Editing a nanobody against the sulfur carrier subunit of molybdopterin synthase

The target was the sulfur carrier subunit of molybdopterin synthase from core chlorophytes, a small protein that delivers sulfur during molybdenum cofactor synthesis.

Target sequence: MVDVTVLFFARSRELSGTSEARISLQPGSTTKTLMQQLLSQYPQLEELQGNFVFSLNQEYLGVDEEQQLKSGDEVAVIPPISGG

Starting nanobody sequence: QVKLEESGGGLVQAGGSLRLSCAASGSTSSLVEIGWFRQAPGKEREFVADIMVRNGITYYADSVKGRFTIYRDNYKNTVYLQMNSLKPEDTAVYYCNARGLSPALDYWGQGTQVTVSS

Computed backbone of the complex, before any changes:
Amino acid sequence: MVDVTVLFFARSRELSGTSEARISLQPGSTTKTLMQQLLSQYPQLEELQGNFVFSLNQEYLGVDEEQQLKSGDEVAVIPPISGG
Amino acid sequence: QVKLEESGGGLVQAGGSLRLSCAASGSTSSLVEIGWFRQAPGKEREFVADIMVRNGITYYADSVKGRFTIYRDNYKNTVYLQMNSLKPEDTAVYYCNARGLSPALDYWGQGTQVTVSS
């Protein structure tokens, strides 16, 4: 299993009901796999679907960027930032 | 390391106003979100308002919408909470919280008391 910490900011904090969560994923999972699991576990995040940005280990990811995850990774969910 | 200092609390009559300040010092470039929580005696700490540092987007708890305004000054190191039309139910210790993109980047002030009397 791959265990990651997810941080929720602004609207995503409210929609998820928490500031952070520990998420377990199958080996080989990516930031896209994580997005799908977050939407499943926190359905209210669907309001933001396709419009929020991830950071992985404090580095912002591009809109379509996909990265493999490893245990101990820290992923932030950041609601839409224009031009970002 | 970030340090947060709250000020501006005090005693005010219902219907009155106060402005809280949260001055951030240290490694403030790491911060993404700064906001306010409050805790009344015997209750859990609850969210009040926050502001995203980069784009200035604000968010409010339903209980304070229309009465409280969060904003930053032009120099970016101080966040304010303007509290208008105060009610006795707003009585609490108000805490400033600042967060970055890692769980380790999560800072709290020591709190400032707000007391609203009838």

Residues are numbered sequentially along each chain, without an antibody scheme. The site on the target included strand residues Leu7, Phe9, Ser55 and Glu74, loop residues Ala10, Gln58 and Tyr60, and helical Arg11 and Arg13. All structures and outcomes were computed rather than measured, with each effect judged by comparing predicted interfaces.

Step 1. Binder Tyr59 in CDR2, which lay against target Arg11, was changed to Asn. Ser102 in CDR3, which touched target Gln58 and hydrogen bonded to Glu74, became Thr. Predicted affinity increased over the starting design, and both edits were kept. Thr102 retained the serine's contacts, Asn59 brushed target Ala10, Arg11 and Glu14, and framework Phe47 gained contact with Glu14. The smaller Asn may have let the binder settle closer, though neither edit was tested alone.

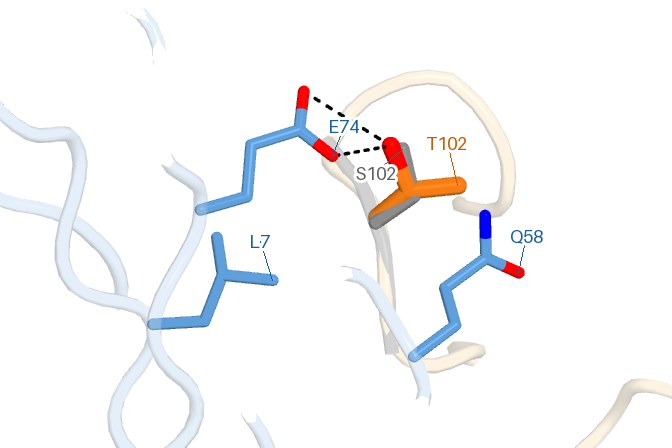
Ser102 to Thr near target Leu7, Gln58 and Glu74, with the old side chain gray, the new one orange and target residues blue. The close-ups each come from a single predicted structure, whose polar contacts are dashed; the text goes by what most predictions agree on, which may be fewer bonds.

Step 2. Binder Arg99 in CDR3 was changed to Asn. The arginine had rested on target Phe9 and hydrogen bonded to the backbone of Phe8 and Ser19, despite the nearby positive charge of Arg13. This variant was predicted to bind far less well than the best design so far and was dropped. It had no reliable pose. Asn was probably too short to reach those backbone groups.

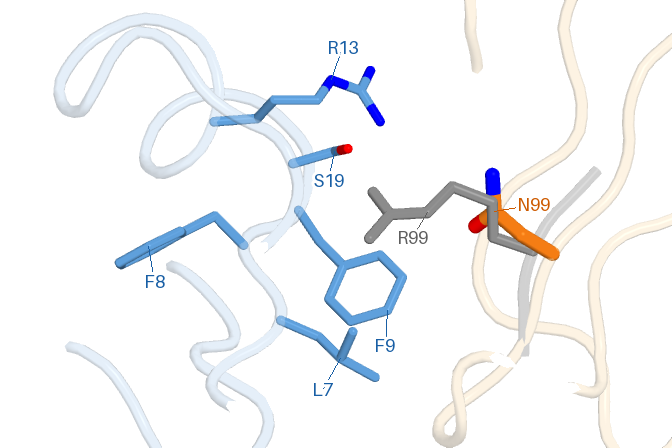
Arg99 to Asn near target Phe8, Phe9, Arg13 and Ser19.

Step 3. Binder Asp50 in CDR2, which formed a salt bridge with target Arg13, was lengthened to Glu. The variant ranked far below the best design so far in predicted binding and was discarded. Glu50 kept the salt bridge, touched target Ala10 and hydrogen bonded to its backbone, so the contacts did not explain the loss.

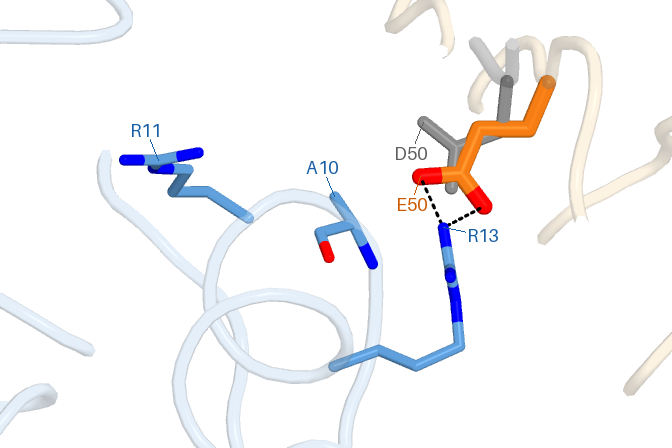
Asp50 to Glu near target Ala10, Arg11 and Arg13.

Step 4. Two binder edits came together: Asp50 to Phe, at the salt bridge with target Arg13, and Arg99 to Lys, beside target Phe8, Phe9 and Ser19. The modeled complex was greatly destabilized, and neither edit was kept. The binder could not be placed with confidence. Phe cannot form a salt bridge, and Lys lacks arginine's flat, multiply hydrogen-bonding tip, so either could have been responsible.

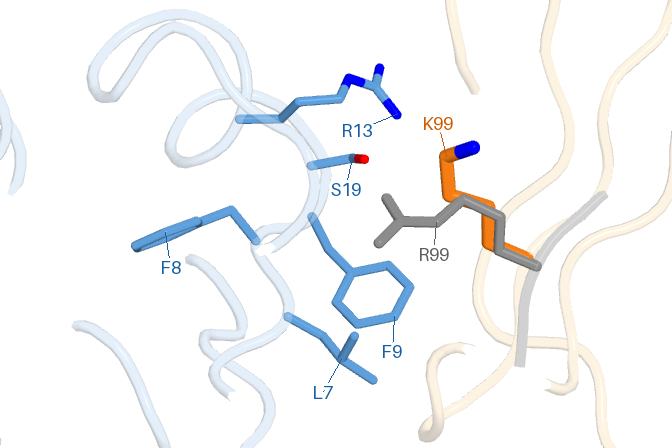
Arg99 to Lys, laid onto the earlier pose, near target Phe8, Phe9, Arg13 and Ser19.

Step 5. In the binder's CDR2, Asn55 was changed to Tyr and Ile57 to Gly. Both had touched target Ile81. The pair improved predicted affinity and was carried forward. Tyr55 lay against Ile81, while Gly57 only grazed it. An aromatic ring may have suited this nonpolar stretch, and glycine may have eased the loop's turn, but their contributions could not be separated.

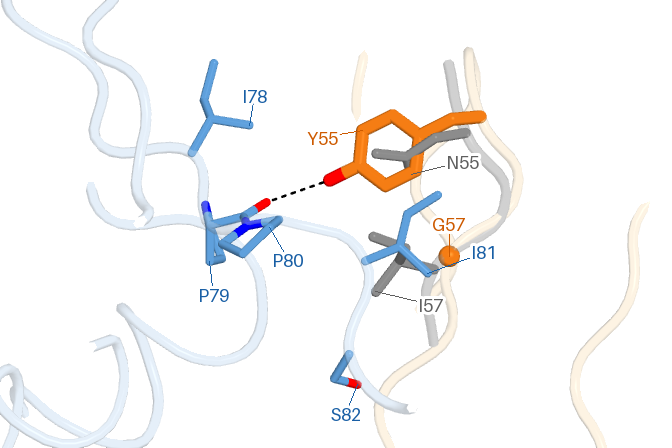
Asn55 to Tyr and Ile57 to Gly near target Ile78, Pro80, Ile81 and Ser82.

Step 6. Binder Leu101 in CDR3, nestled among target Phe9, Ser55, Gln58 and Tyr60, was changed to Val. Computed affinity fell sharply relative to the best design so far, so Leu stayed. No dependable pose emerged. Valine is shorter and branches next to the backbone, and it probably could not fill this space.

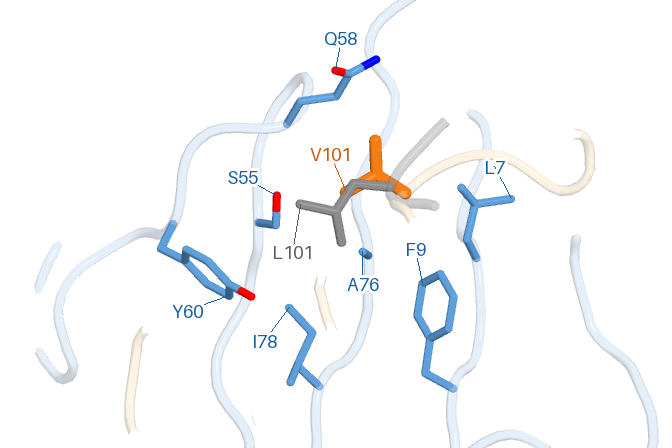
Leu101 to Val near target Phe9, Ser55, Gln58 and Tyr60.

Step 7. Binder Met52 in CDR2, which touched target Ala10, was changed to Leu. This binder was predicted to outperform the best design so far and replaced it. Leu52 reached target Ile78 and Pro80 as well as Ala10. Binder Tyr55 gained contact with Pro80, and binder Thr58 hydrogen bonded to target Ser82 through both backbone and side chain. The branched leucine apparently fitted this hydrophobic patch better and helped seat the loop.

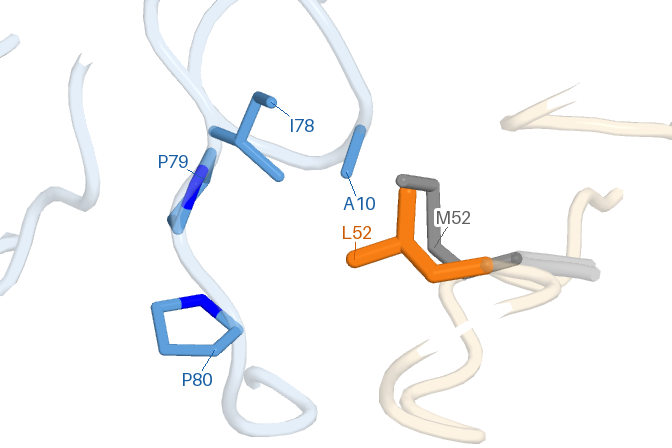
Met52 to Leu near target Ala10, Ile78, Pro79 and Pro80.

Step 8. Binder Glu33 in CDR1 was changed to Tyr. The glutamate had touched target Phe9, hydrogen bonded to the Ala10 backbone and formed a salt bridge with Arg13. In predicted binding, the variant ranked well below the best design so far and was set aside. Its placement was uncertain. A bulky, neutral ring probably could not replace the carboxylate's polar interactions.

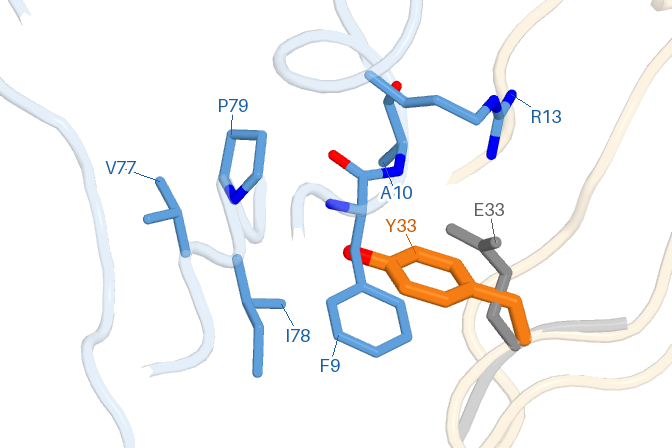
Glu33 to Tyr, laid onto the earlier pose, near target Phe9, Ala10 and Arg13.

Step 9. Binder Leu52, against target Ala10, Ile78 and Pro80, was changed to Glu, and Arg99, beside target Phe8, Phe9 and Ser19, to Trp. When the pair was modeled, the complex was strongly destabilized, and both edits were dropped. No trustworthy pose was found. A charge on the hydrophobic patch, the loss of arginine's hydrogen bonds, or both may have been the cause.

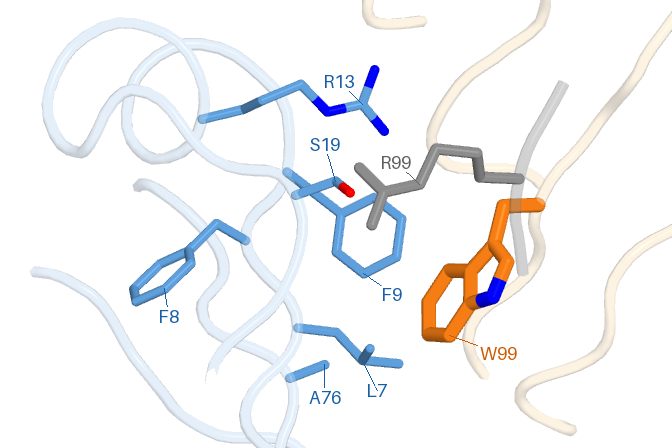
Arg99 to Trp near target Phe8, Phe9, Arg13 and Ser19.

Step 10. Binder Leu52, on that same patch, was changed to Thr, and Gly56 in CDR2, which had no consistent target contact, to Ser. The edits weakened predicted affinity and were not kept. Thr52 only skimmed target Ala10, Ile78 and Pro79, and Ser56 grazed Ser82. Binder Val32 and Asn59 gained contacts, but Leu101 lost target Phe9 and Ser55. Threonine may have been too small and polar, although Ser56 could also have shifted the loop.

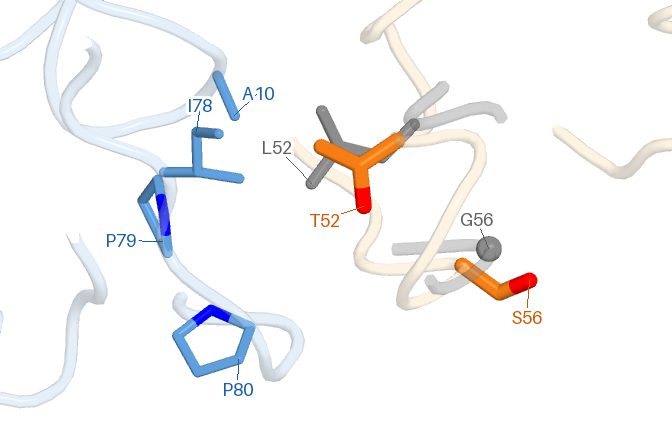
Leu52 to Thr and Gly56 to Ser near target Ala10, Ile78, Pro79 and Pro80.

Step 11. Binder Gly57, which brushed target Pro80 and Ser82, was changed to Leu. Pro103 in CDR3, which lay on target Leu7, Glu20 and Glu74, became Ala. Predicted affinity decreased, and the best design so far stood. Ala103 traded proline's packing for a backbone hydrogen bond to Glu74. Leu57 made little contact, and binder Leu52 lost target Ile78 and Pro80. Looser packing in either loop could account for the decline.

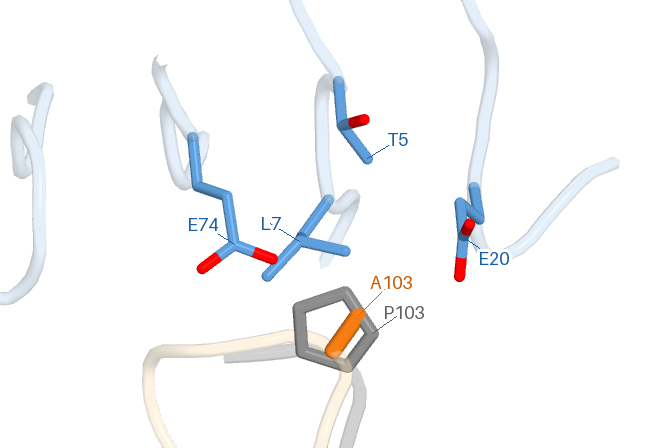
Pro103 to Ala near target Thr5, Leu7, Glu20 and Glu74.

Step 12. Binder Tyr55, by now against target Val53, Tyr60, Ile78 and Pro80, was changed to Asp, and Thr102, beside target Gln58 and Glu74, reverted to Ser. This variant was expected to bind less well than the best design so far and was discarded. Ser102 kept the same contacts, but Asp55 touched only target Ile81, and binder Thr58 lost its hydrogen bonds to Ser82. Losing the ring from a nonpolar surface seemed the likelier cause.

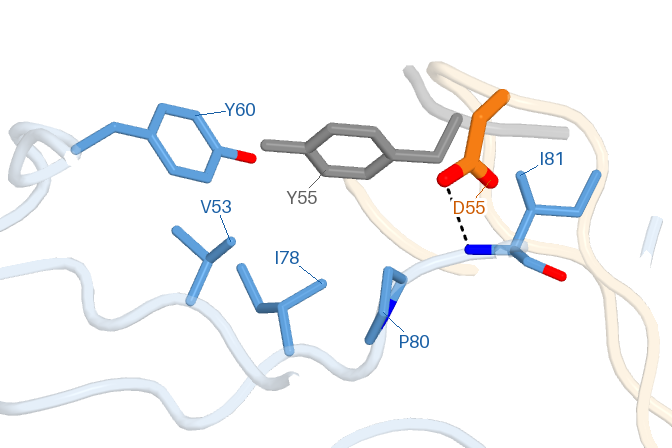
Tyr55 to Asp near target Val53, Tyr60, Ile78, Pro80 and Ile81.

Step 13. Binder Leu52, against target Ala10, Ile78 and Pro80, was changed to Tyr, and Thr102, hydrogen bonded to target Glu74, to Pro. The variant ranked far beneath the best design so far in predicted binding and was dropped. Its pose was unresolved. Tyrosine may have crowded the patch, while proline removed a hydroxyl and constrained the backbone. Either might have sufficed.

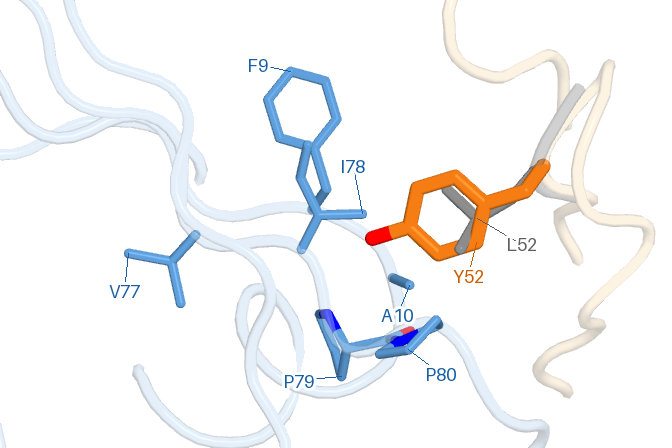
Leu52 to Tyr, laid onto the earlier pose, near target Ala10, Ile78 and Pro80.

Step 14. Binder Gly100 in CDR3, in light contact with target Leu7 and Phe9, was changed to Ser. The modeled complex was severely destabilized, so Gly remained. No convincing pose was obtained, and the sparse original contacts offered no explanation. The loop may need a backbone shape that glycine adopts most easily.

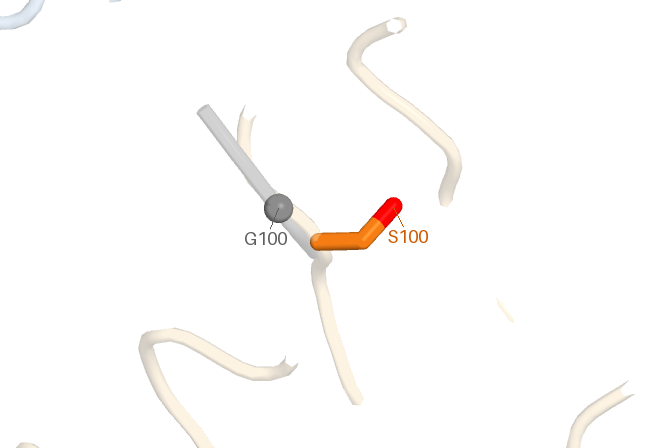
Gly100 to Ser, with no target residue close enough to be drawn.

Step 15. Binder Tyr55, on target Val53, Tyr60, Ile78 and Pro80, was changed to Phe, and Thr102, beside target Gln58 and Glu74, to Asn. Together they lowered predicted affinity, and neither was retained. Phe55 kept the tyrosine's contacts. Asn102 hydrogen bonded to Gln58 instead of Glu74, and binder Leu101 lost target Phe9, while Val32 gained Ile78. This pointed to CDR3, without excluding a role for the tyrosine hydroxyl.

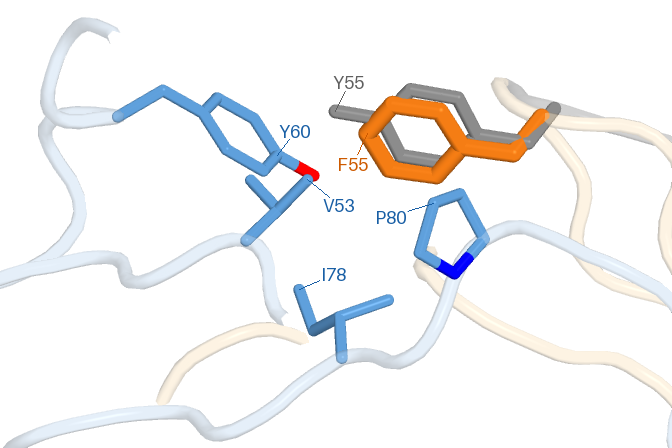
Tyr55 to Phe near target Val53, Tyr60, Ile78 and Pro80.

Step 16. Binder Gly57, close to target Pro80 and Ser82, was changed to Asp, and Leu101, among target Phe9, Ser55, Gln58 and Tyr60, to Met. Computed affinity declined, and both edits were set aside. Asp57 hydrogen bonded to the backbone of target Ile81 and Ser82, but binder Thr58 lost its bonds to Ser82, and Met101 missed Phe9. The new contacts apparently did not offset those lost.

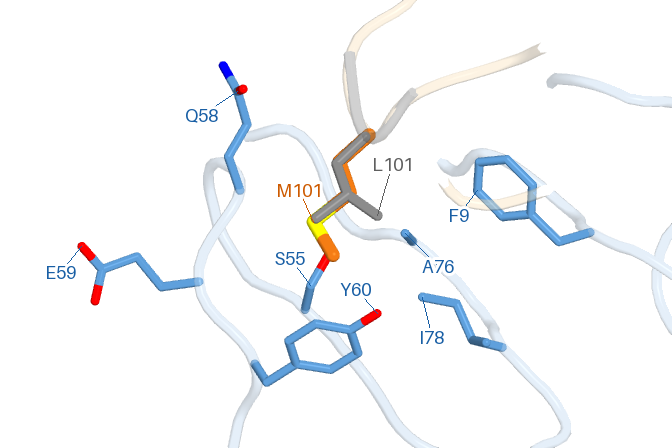
Leu101 to Met near target Phe9, Ser55, Gln58 and Tyr60.

The best design overall came from step 7 and carried Met52 to Leu, Asn55 to Tyr, Ile57 to Gly, Tyr59 to Asn and Ser102 to Thr. It had a confidently modeled interface and was predicted to bind far better than the starting nanobody.

Final sequence: QVKLEESGGGLVQAGGSLRLSCAASGSTSSLVEIGWFRQAPGKEREFVADILVRYGGTNYADSVKGRFTIYRDNYKNTVYLQMNSLKPEDTAVYYCNARGLTPALDYWGQGTQVTVSS

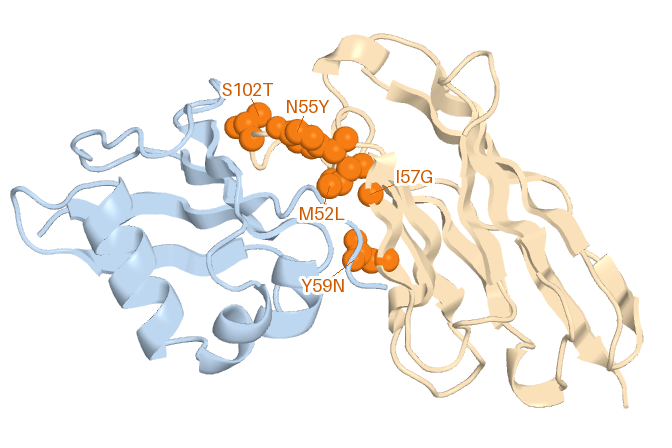
The final complex, with the target pale blue, the binder pale orange and side chains that differ from the start as orange spheres.

The predictions favored a binder that covered target Phe9 and satisfied the polar groups around it. On the binder, this meant acidic Glu33 and Asp50 facing target Arg13, Arg99 reaching the target backbone, flexible Gly100, and Leu101 between target Phe9 and Tyr60. They also favored the midsized, hydrophobic Leu52 against target Ala10, Ile78 and Pro80.

Paired edits gave less certain support for an aromatic ring at binder position 55, Gly57, Asn59, a small hydroxyl side chain at 102 facing target Glu74, and Pro103 against target Leu7. The predictions argued against charge or a poor size match on the hydrophobic patch, and against replacing binder residues 33, 50, 99, 100 or 101. Even conservative edits such as Asp50 to Glu and Leu101 to Val were strongly disfavored, and an added hydrogen bond was no guarantee of better predicted binding.